Biochemist: How does a small protein grip a surface that mixes exposed backbone, aromatic rings and charged side chains? That is the problem posed by this site on an NHL repeat-containing protein from Bdelloidea.

The target sequence, possibly a single domain, is: MDENGSLYGVDNGKDEVRRYRRGESQGTVIAGGNGSGNRLDQLSYPRYVFVDRDHSVYVSDLVNHRVMKWVEGAKQGIVVAGGQGS

The starting minibinder, of 75 residues, is: DITFVFTADMTEEEAEEALKDFKRDIKKYLKKLKKKGNKKLVKKAKKMFKAFLSIFLSYNDLDLTDDEFDDFLNN

Computed backbone of the complex, before any changes:
């Protein structure tokens, strides 16, 4: 739970990270959600998540062997560690 | 469904518990990869986990060397 009472969940079956604001029954997709794959808008078996003070999301994208940063509101992530060529 | 989520506003106590769970889970993952016999994937996975942990720790003004990460996994 973050400072605003939001909860975060990882759905590795749908390869997405969701944010659940207080009172919401449905979360909002904040990373992934475009099918499983290795494109910058995709994740494959996301597992570990860190949400920073600016609400950017760092995701351990396990099958792709990379850590991605998804800035709040972004349509795709940035590889910050690992991936192809690392 | 258990989620492994860290936030920047965690207390020290909350972070210690989250790190304990993180360590346990990544050790399980690495053990499974080692059984498959692909040392390259084990090495890639360890680098990814180190990078993730380093990102979280730097928000707490801590830096992690390769030796410190190995100590984290083994202790």
């Amino acid at each position: 739970m973050d400072e605003n009472g939001s909860l975060y969940g990882v759905d590795n079956g749908k390869d997405e990270v969701r944010r659940y604001r207080r009172g919401e029954s449905q979360g909002t997709v904040i990373a992934g959600g475009n099918g499983s794959g290795n494109r910058l808008d995709q994740l494959s078996y996301p597992r570990y998540v860190f949400v920073d003070r600016d609400h950017s999301v760092y995701v351990s994208d396990l099958v792709n062997h990379r850590v991605m940063k998804w800035v709040e509101g972004a349509k795709q992530g940035i590889v910050v560690a690992g991936g192809q060529g690392s | 469904d258990i989620t492994f989520v860290f936030t920047a506003d965690m207390t020290e106590e909350e972070a210690e518990e989250a790190l304990k769970d993180f360590k346990r889970d990544i050790k399980k993952y690495l053990k499974k990869l080692k059984k498959k016999g692909n040392k390259k994937l084990v090495k890639k996975a360890k680098k990814m986990f180190k990078a993730f942990l380093s990102i979280f720790l730097s928000y707490n003004d801590l830096d992690l060397t390769d030796d410190e990460f190995d100590d984290f996994l083994n202790n």

Structural biologist: The binder pairs a short strand with the backbone of target V49 and V51, and lays two helices against nearby side chains. All structures and binding outcomes here are computed, not measured, and may be mistaken. Each variant is compared with the parent sequence, the best so far, and only an improvement replaces it.

Biochemist: Is V5E/K44F/F52V predicted to lose affinity? Strand residue V5 touches target Y8 and V49. In the second helix, K44 meets target H65, and F52 meets target Y48, V49, F50 and V67.

Structural biologist: Yes, the predicted loss is large. No reliable pose emerges, so the new contacts are unknown. Losing hydrophobic packing is a plausible cause, but no single change can be blamed.

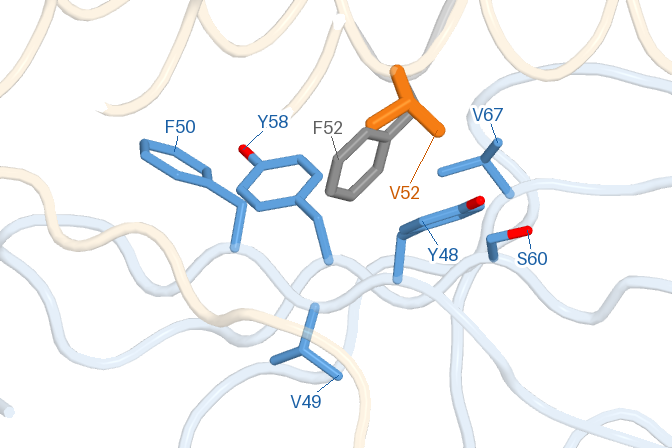
F52V is shown with the old side chain gray, the new one orange, and target residues including Y48, F50 and V67 blue. Dashes in these pictures mark polar contacts in a single prediction; the discussion ignores those that don't recur across predictions.

Biochemist: How does F4Y/F52L alter recognition? It changes F52 along with loop residue F4, which rests on target R47 and Y48 and pairs with target V49.

Structural biologist: Predicted recognition worsens. Y4 adds a backbone hydrogen bond to target R47, but L52 misses target V49 and F50. Leucine may cover too little of that patch.

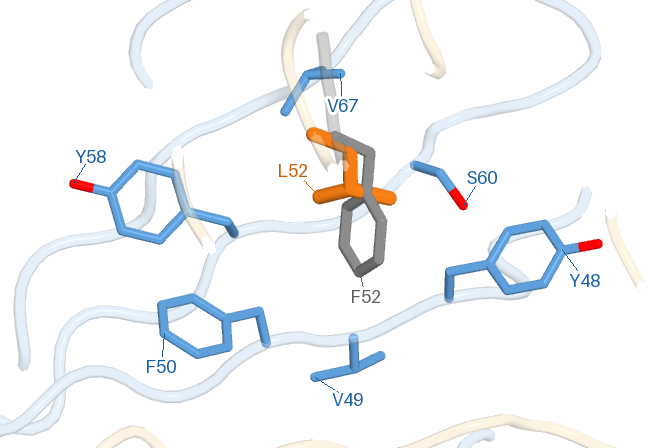
F52L is shown beside target Y48, V49, F50 and V67.

Biochemist: Is D1E harmful or helpful? The binder's first residue only grazes target V10.

Structural biologist: Neither, by prediction. E1 brushes target N12 instead, and keeping the same charge at a loosely engaged end probably alters little.

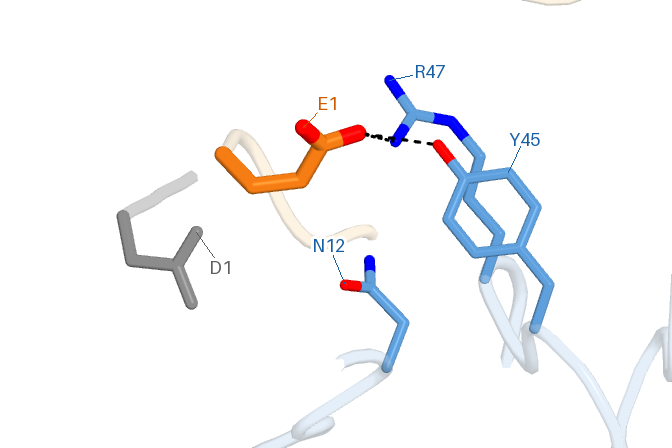
D1E appears near target N12, Y45 and R47, with the old binder laid onto the new pose.

Biochemist: Is F52M/F56N expected to lose affinity? Both rings project from the second helix onto target F50.

Structural biologist: Yes, predicted affinity falls sharply. N56 still touches target F50, but M52 does not, and binder A8 and Y59 also lose it. Removing both rings seems to loosen the packing there.

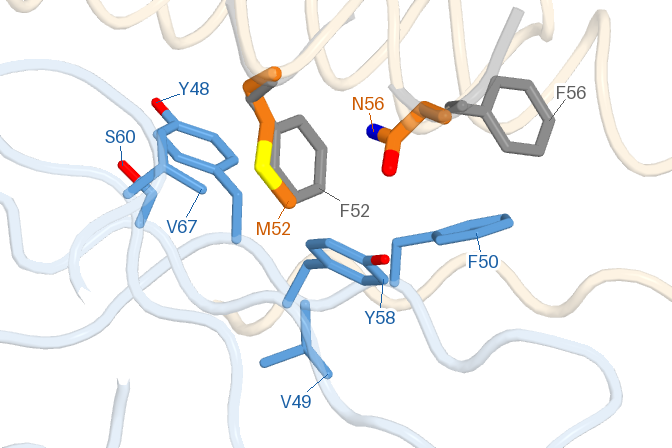
F52M and F56N are shown with target Y48, F50 and V67.

Biochemist: How does Y29I affect recognition? This first-helix tyrosine leans on target L62.

Structural biologist: Predicted recognition is about the same. I29 only skims target R47, Y48 and L62, suggesting that the tyrosine's packing contributes little.

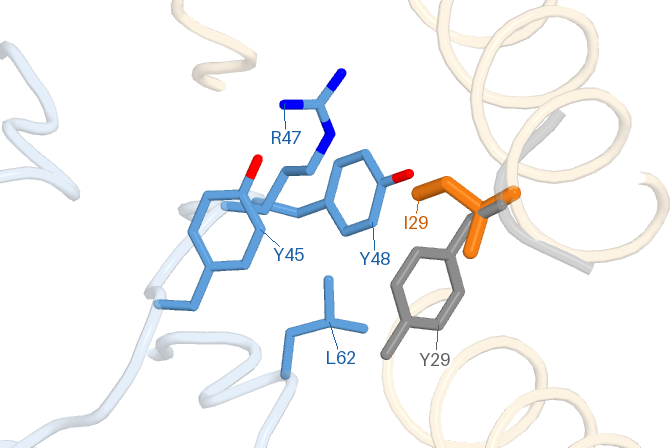
Y29I is shown near target Y45, R47, Y48 and L62.

Biochemist: Does I26M/M48R/I55Q harm or help? First-helix I26 touches target Y48. On the second helix, M48 covers target L62, H65 and R66, and I55 meets target F50 and Y58.

Structural biologist: It is predicted to do great harm. M26 hardly reaches target Y48, R48 keeps only target H65, and Q55 only target Y58. Polar replacements probably suit these packing sites poorly, and arginine may be repelled by target R66.

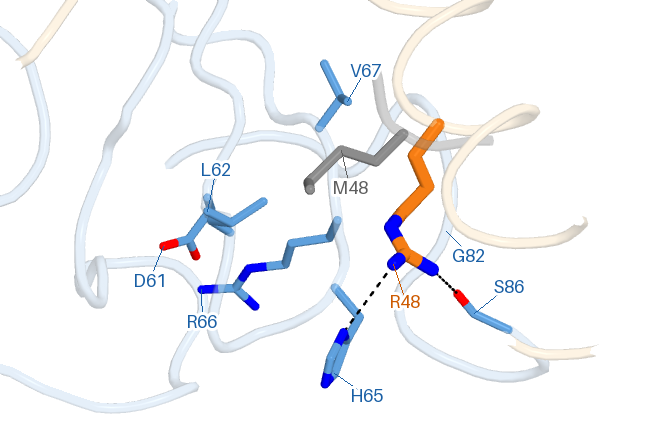
M48R is shown among target L62, H65 and R66.

Biochemist: Does D25E/F56I lose predicted affinity? First-helix D25 forms a salt bridge with target R47 and both hydrogen-bonds to and packs against target Y48. F56 lies on target F50.

Structural biologist: Yes, computed affinity drops. I56 retains target F50 and E25 keeps the bridge, but E25 and I26 lose their hold on target Y48. Aspartate's shorter reach may let it serve both partners.

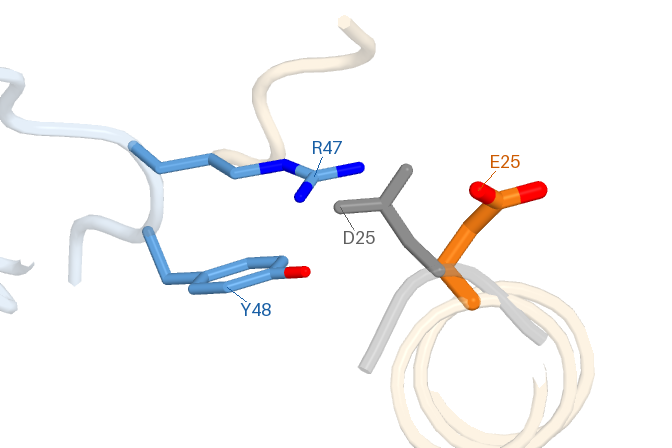
D25E is shown with target R47 and Y48.

Biochemist: What does A8N do to recognition? This loop alanine touches target F50, D52 and R53 and pairs with the backbone of target V51.

Structural biologist: Modelled recognition is essentially unchanged. N8 keeps all those contacts, consistent with a backbone bond that either residue can supply.

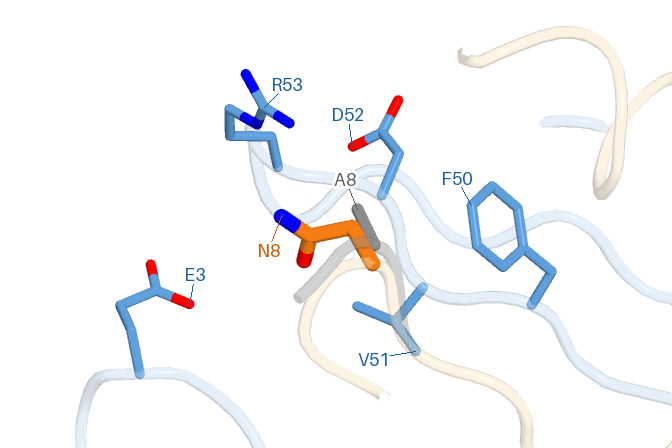
A8N is shown beside target F50, V51, D52 and R53.

Biochemist: Is D25Y/F52I harmful or helpful? It replaces the aspartate linking target R47 and Y48, and the ring spanning target Y48, V49, F50 and V67.

Structural biologist: Very harmful, apparently, with no trustworthy pose predicted. Losing both a salt bridge and aromatic packing could explain it, but there are no dependable contacts to check.

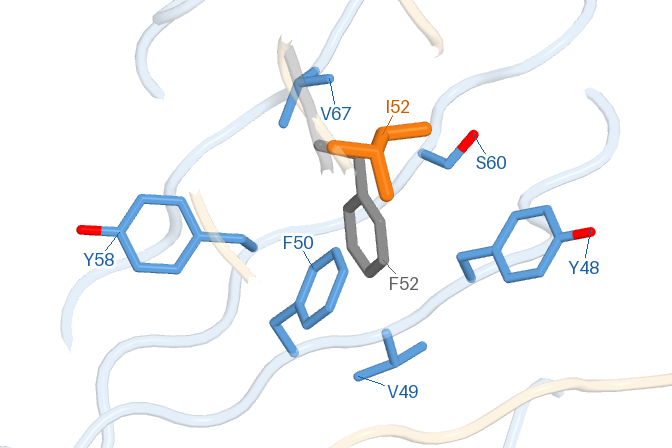
F52I is shown with target Y48, F50 and V67.

Biochemist: How does T3S/F22L alter recognition? Loop residue T3 lightly brushes target Y8, G9 and V10, while first-helix F22 rests on target Y48.

Structural biologist: Predicted recognition improves, and both changes enter the parent sequence. S3 grazes target V10, and L22 still meets target Y48. Binder V5, T7 and Y59 gain contacts with target G9, Y8 and Y58 respectively, while F6 loses target F50. The binder may settle differently, though neither change can be credited alone.

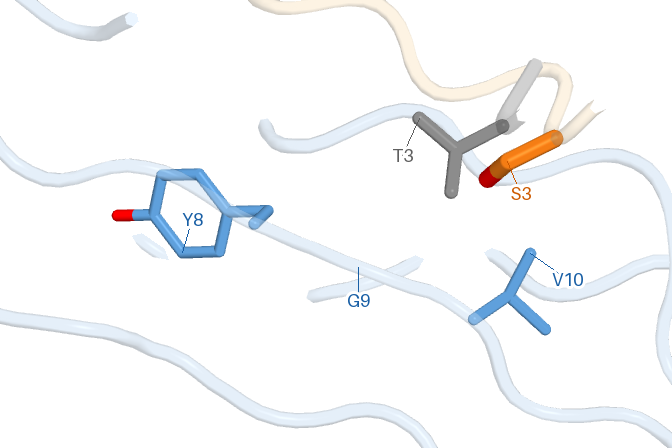
T3S is shown near target Y8, G9 and V10.

Biochemist: Is V5L/F6Y/F52N predicted to lose affinity? V5 now touches target Y8, G9 and V49, its strand neighbour F6 pairs with target V49 and V51, and F52 fills its hydrophobic patch.

Structural biologist: Yes, much of the predicted affinity goes. Y6 preserves the pairing and L5 shifts to target L7 and Y8. N52 trades the ring's packing for a hydrogen bond to target S60, probably a poor exchange.

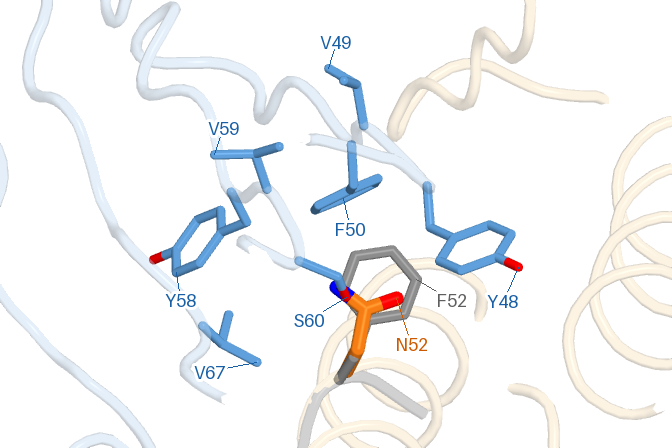
F52N is shown among target Y48, F50, S60 and V67.

Biochemist: Does T7Y harm or help? This strand threonine touches target D2 and Y8.

Structural biologist: It is predicted to help, and joins the parent sequence. Y7 lies against target M1, D2, Y8 and V51 and hydrogen-bonds to the backbone of target M1 and Y8. The larger side chain seems to anchor the strand more broadly.

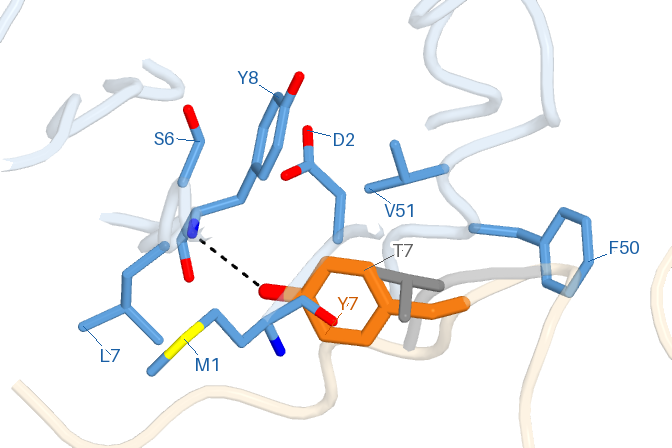
T7Y is shown with target M1, D2, Y8 and V51.

Biochemist: Does K44T, at the lysine resting on target H65, lose modelled affinity?

Structural biologist: Yes, modelled affinity is lost. T44 still touches target H65, so the contacts do not explain why.

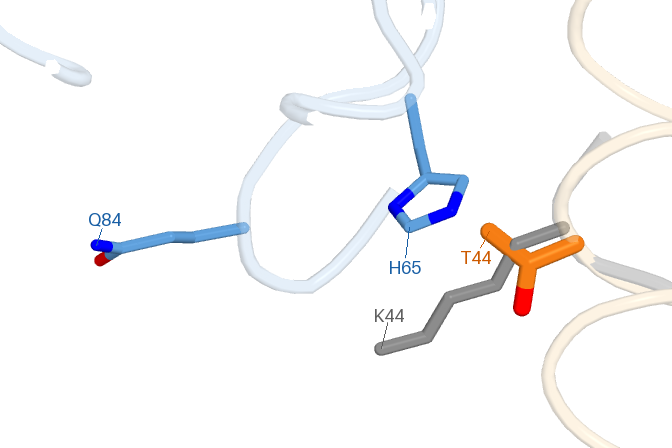
K44T is shown beside target H65 and Q84.

Biochemist: How does V5I/L41H affect recognition? V5 currently meets target Y8 and V49, and second-helix L41 just reaches target H65.

Structural biologist: Predicted recognition hardly moves. I5 adds target G9, and H41 sits more fully against target H65, but these extra contacts appear to bring no net benefit.

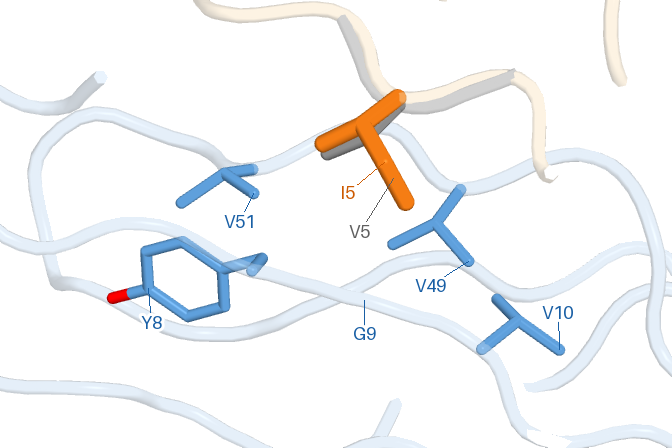
V5I is shown with target Y8, G9 and V49.

Biochemist: Is Y29E, replacing the ring on target L62, harmful or helpful?

Structural biologist: Neither, the prediction suggests. E29 exchanges that packing for a salt bridge with target R47. Together with Y29I, this points to a tolerant position.

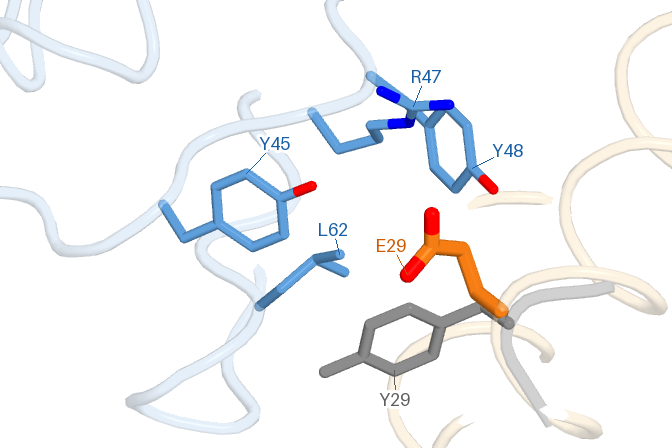
Y29E is shown near target R47 and L62.

Biochemist: Is D9G expected to lose affinity? This loop aspartate sits near the like charge of target E3.

Structural biologist: No, predicted affinity is preserved. G9 only skims target R53. Perhaps the repulsion is weak, or glycine's flexibility offsets the relief.

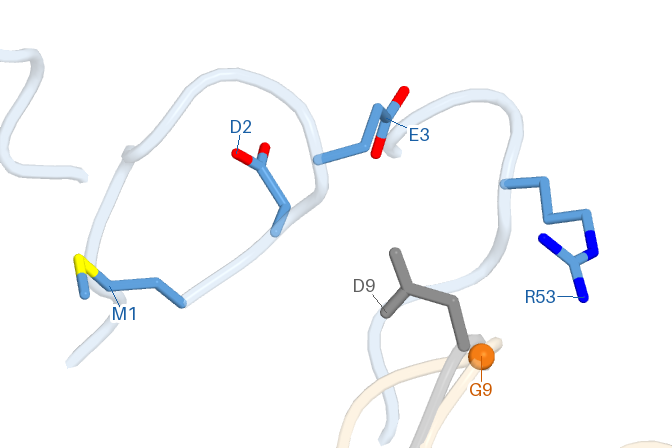
D9G is shown near target D2, E3 and R53.

Biochemist: How does Y7D alter recognition? It replaces the tyrosine contacting target M1, D2, Y8 and V51.

Structural biologist: Computed recognition worsens. D7 keeps only the hydrogen bond to the backbone of target M1, and a new salt bridge from binder D9 to target R53 does not compensate. As with the comparison to threonine, the ring's packing seems valuable.

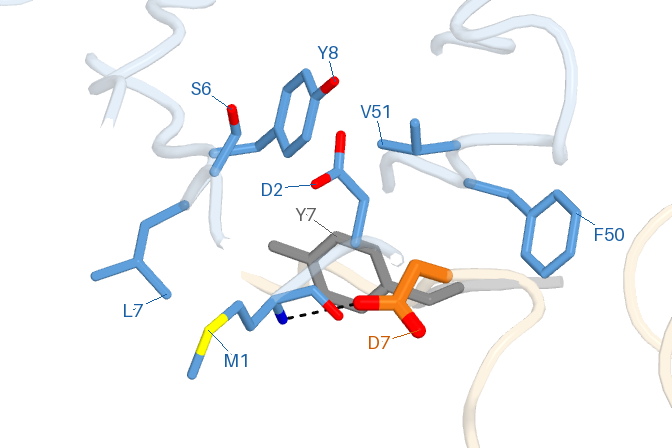
Y7D is shown with target M1, D2, Y8 and V51.

Biochemist: Is I26A/L41K/M48V harmful or helpful? I26 meets target Y48 through its side chain and a backbone hydrogen bond, L41 grazes target H65, and M48 covers target L62, H65 and R66.

Structural biologist: Helpful, by prediction, and all three enter the parent sequence. A26 keeps the backbone bond, K41 still grazes target H65, and V48 adds target S60 to methionine's contacts, although F52 loses target Y58 and V67. Smaller nonpolar side chains may seat the helices better, but their contributions cannot be separated.

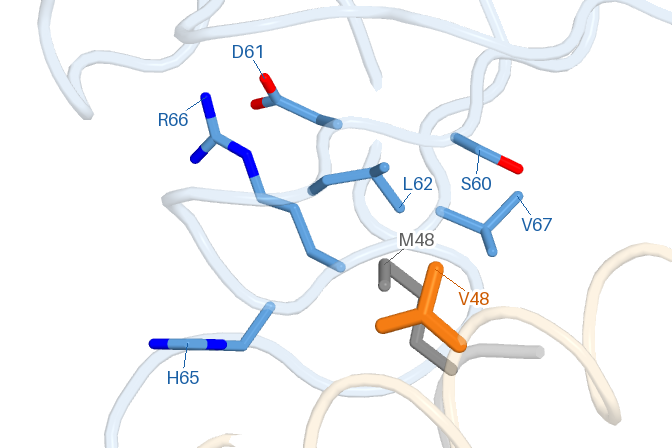
M48V is shown among target S60, L62, H65 and R66.

Biochemist: Which design comes out best overall?

Structural biologist: The one carrying T3S/T7Y/F22L/I26A/L41K/M48V, which has a confidently modelled interface and is predicted to bind far better than the start.

Its sequence is: DISFVFYADMTEEEAEEALKDLKRDAKKYLKKLKKKGNKKKVKKAKKVFKAFLSIFLSYNDLDLTDDEFDDFLNN

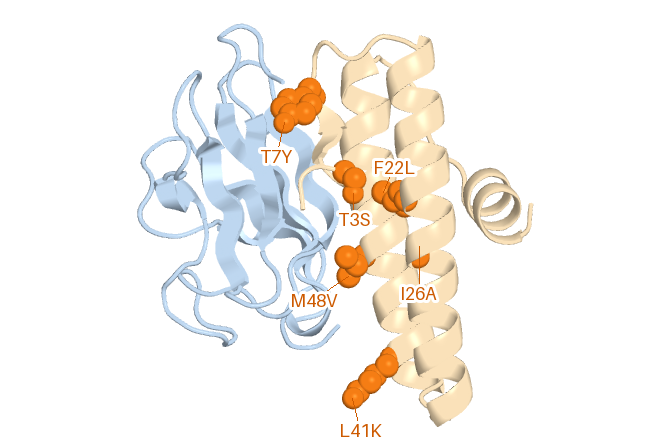
The final complex shows the target in pale blue and the binder in pale orange, with side chains that differ from the start as orange spheres.

Biochemist: What does this target want from a binder?

Structural biologist: The predictions favor backbone pairing from binder positions 4, 6 and 8 to target V49 and V51, reinforced by tyrosine at binder position 7. They favor hydrophobic cover for target Y48 and F50, supplied by binder L22, F49, F52, I55, F56 and Y59. Every variant replacing F52 fares worse, though none changes it alone.

They also appear to favor aspartate at binder position 25 for target R47 and Y48, a nonpolar residue such as valine at binder position 48, and lysine over threonine at 44. Binder positions 1, 8, 9 and 29 tolerate the replacements tried. The predictions argue against giving up the rings at binder positions 7, 52 and 56, or putting polar groups into the central packing, even where they offer a new hydrogen bond.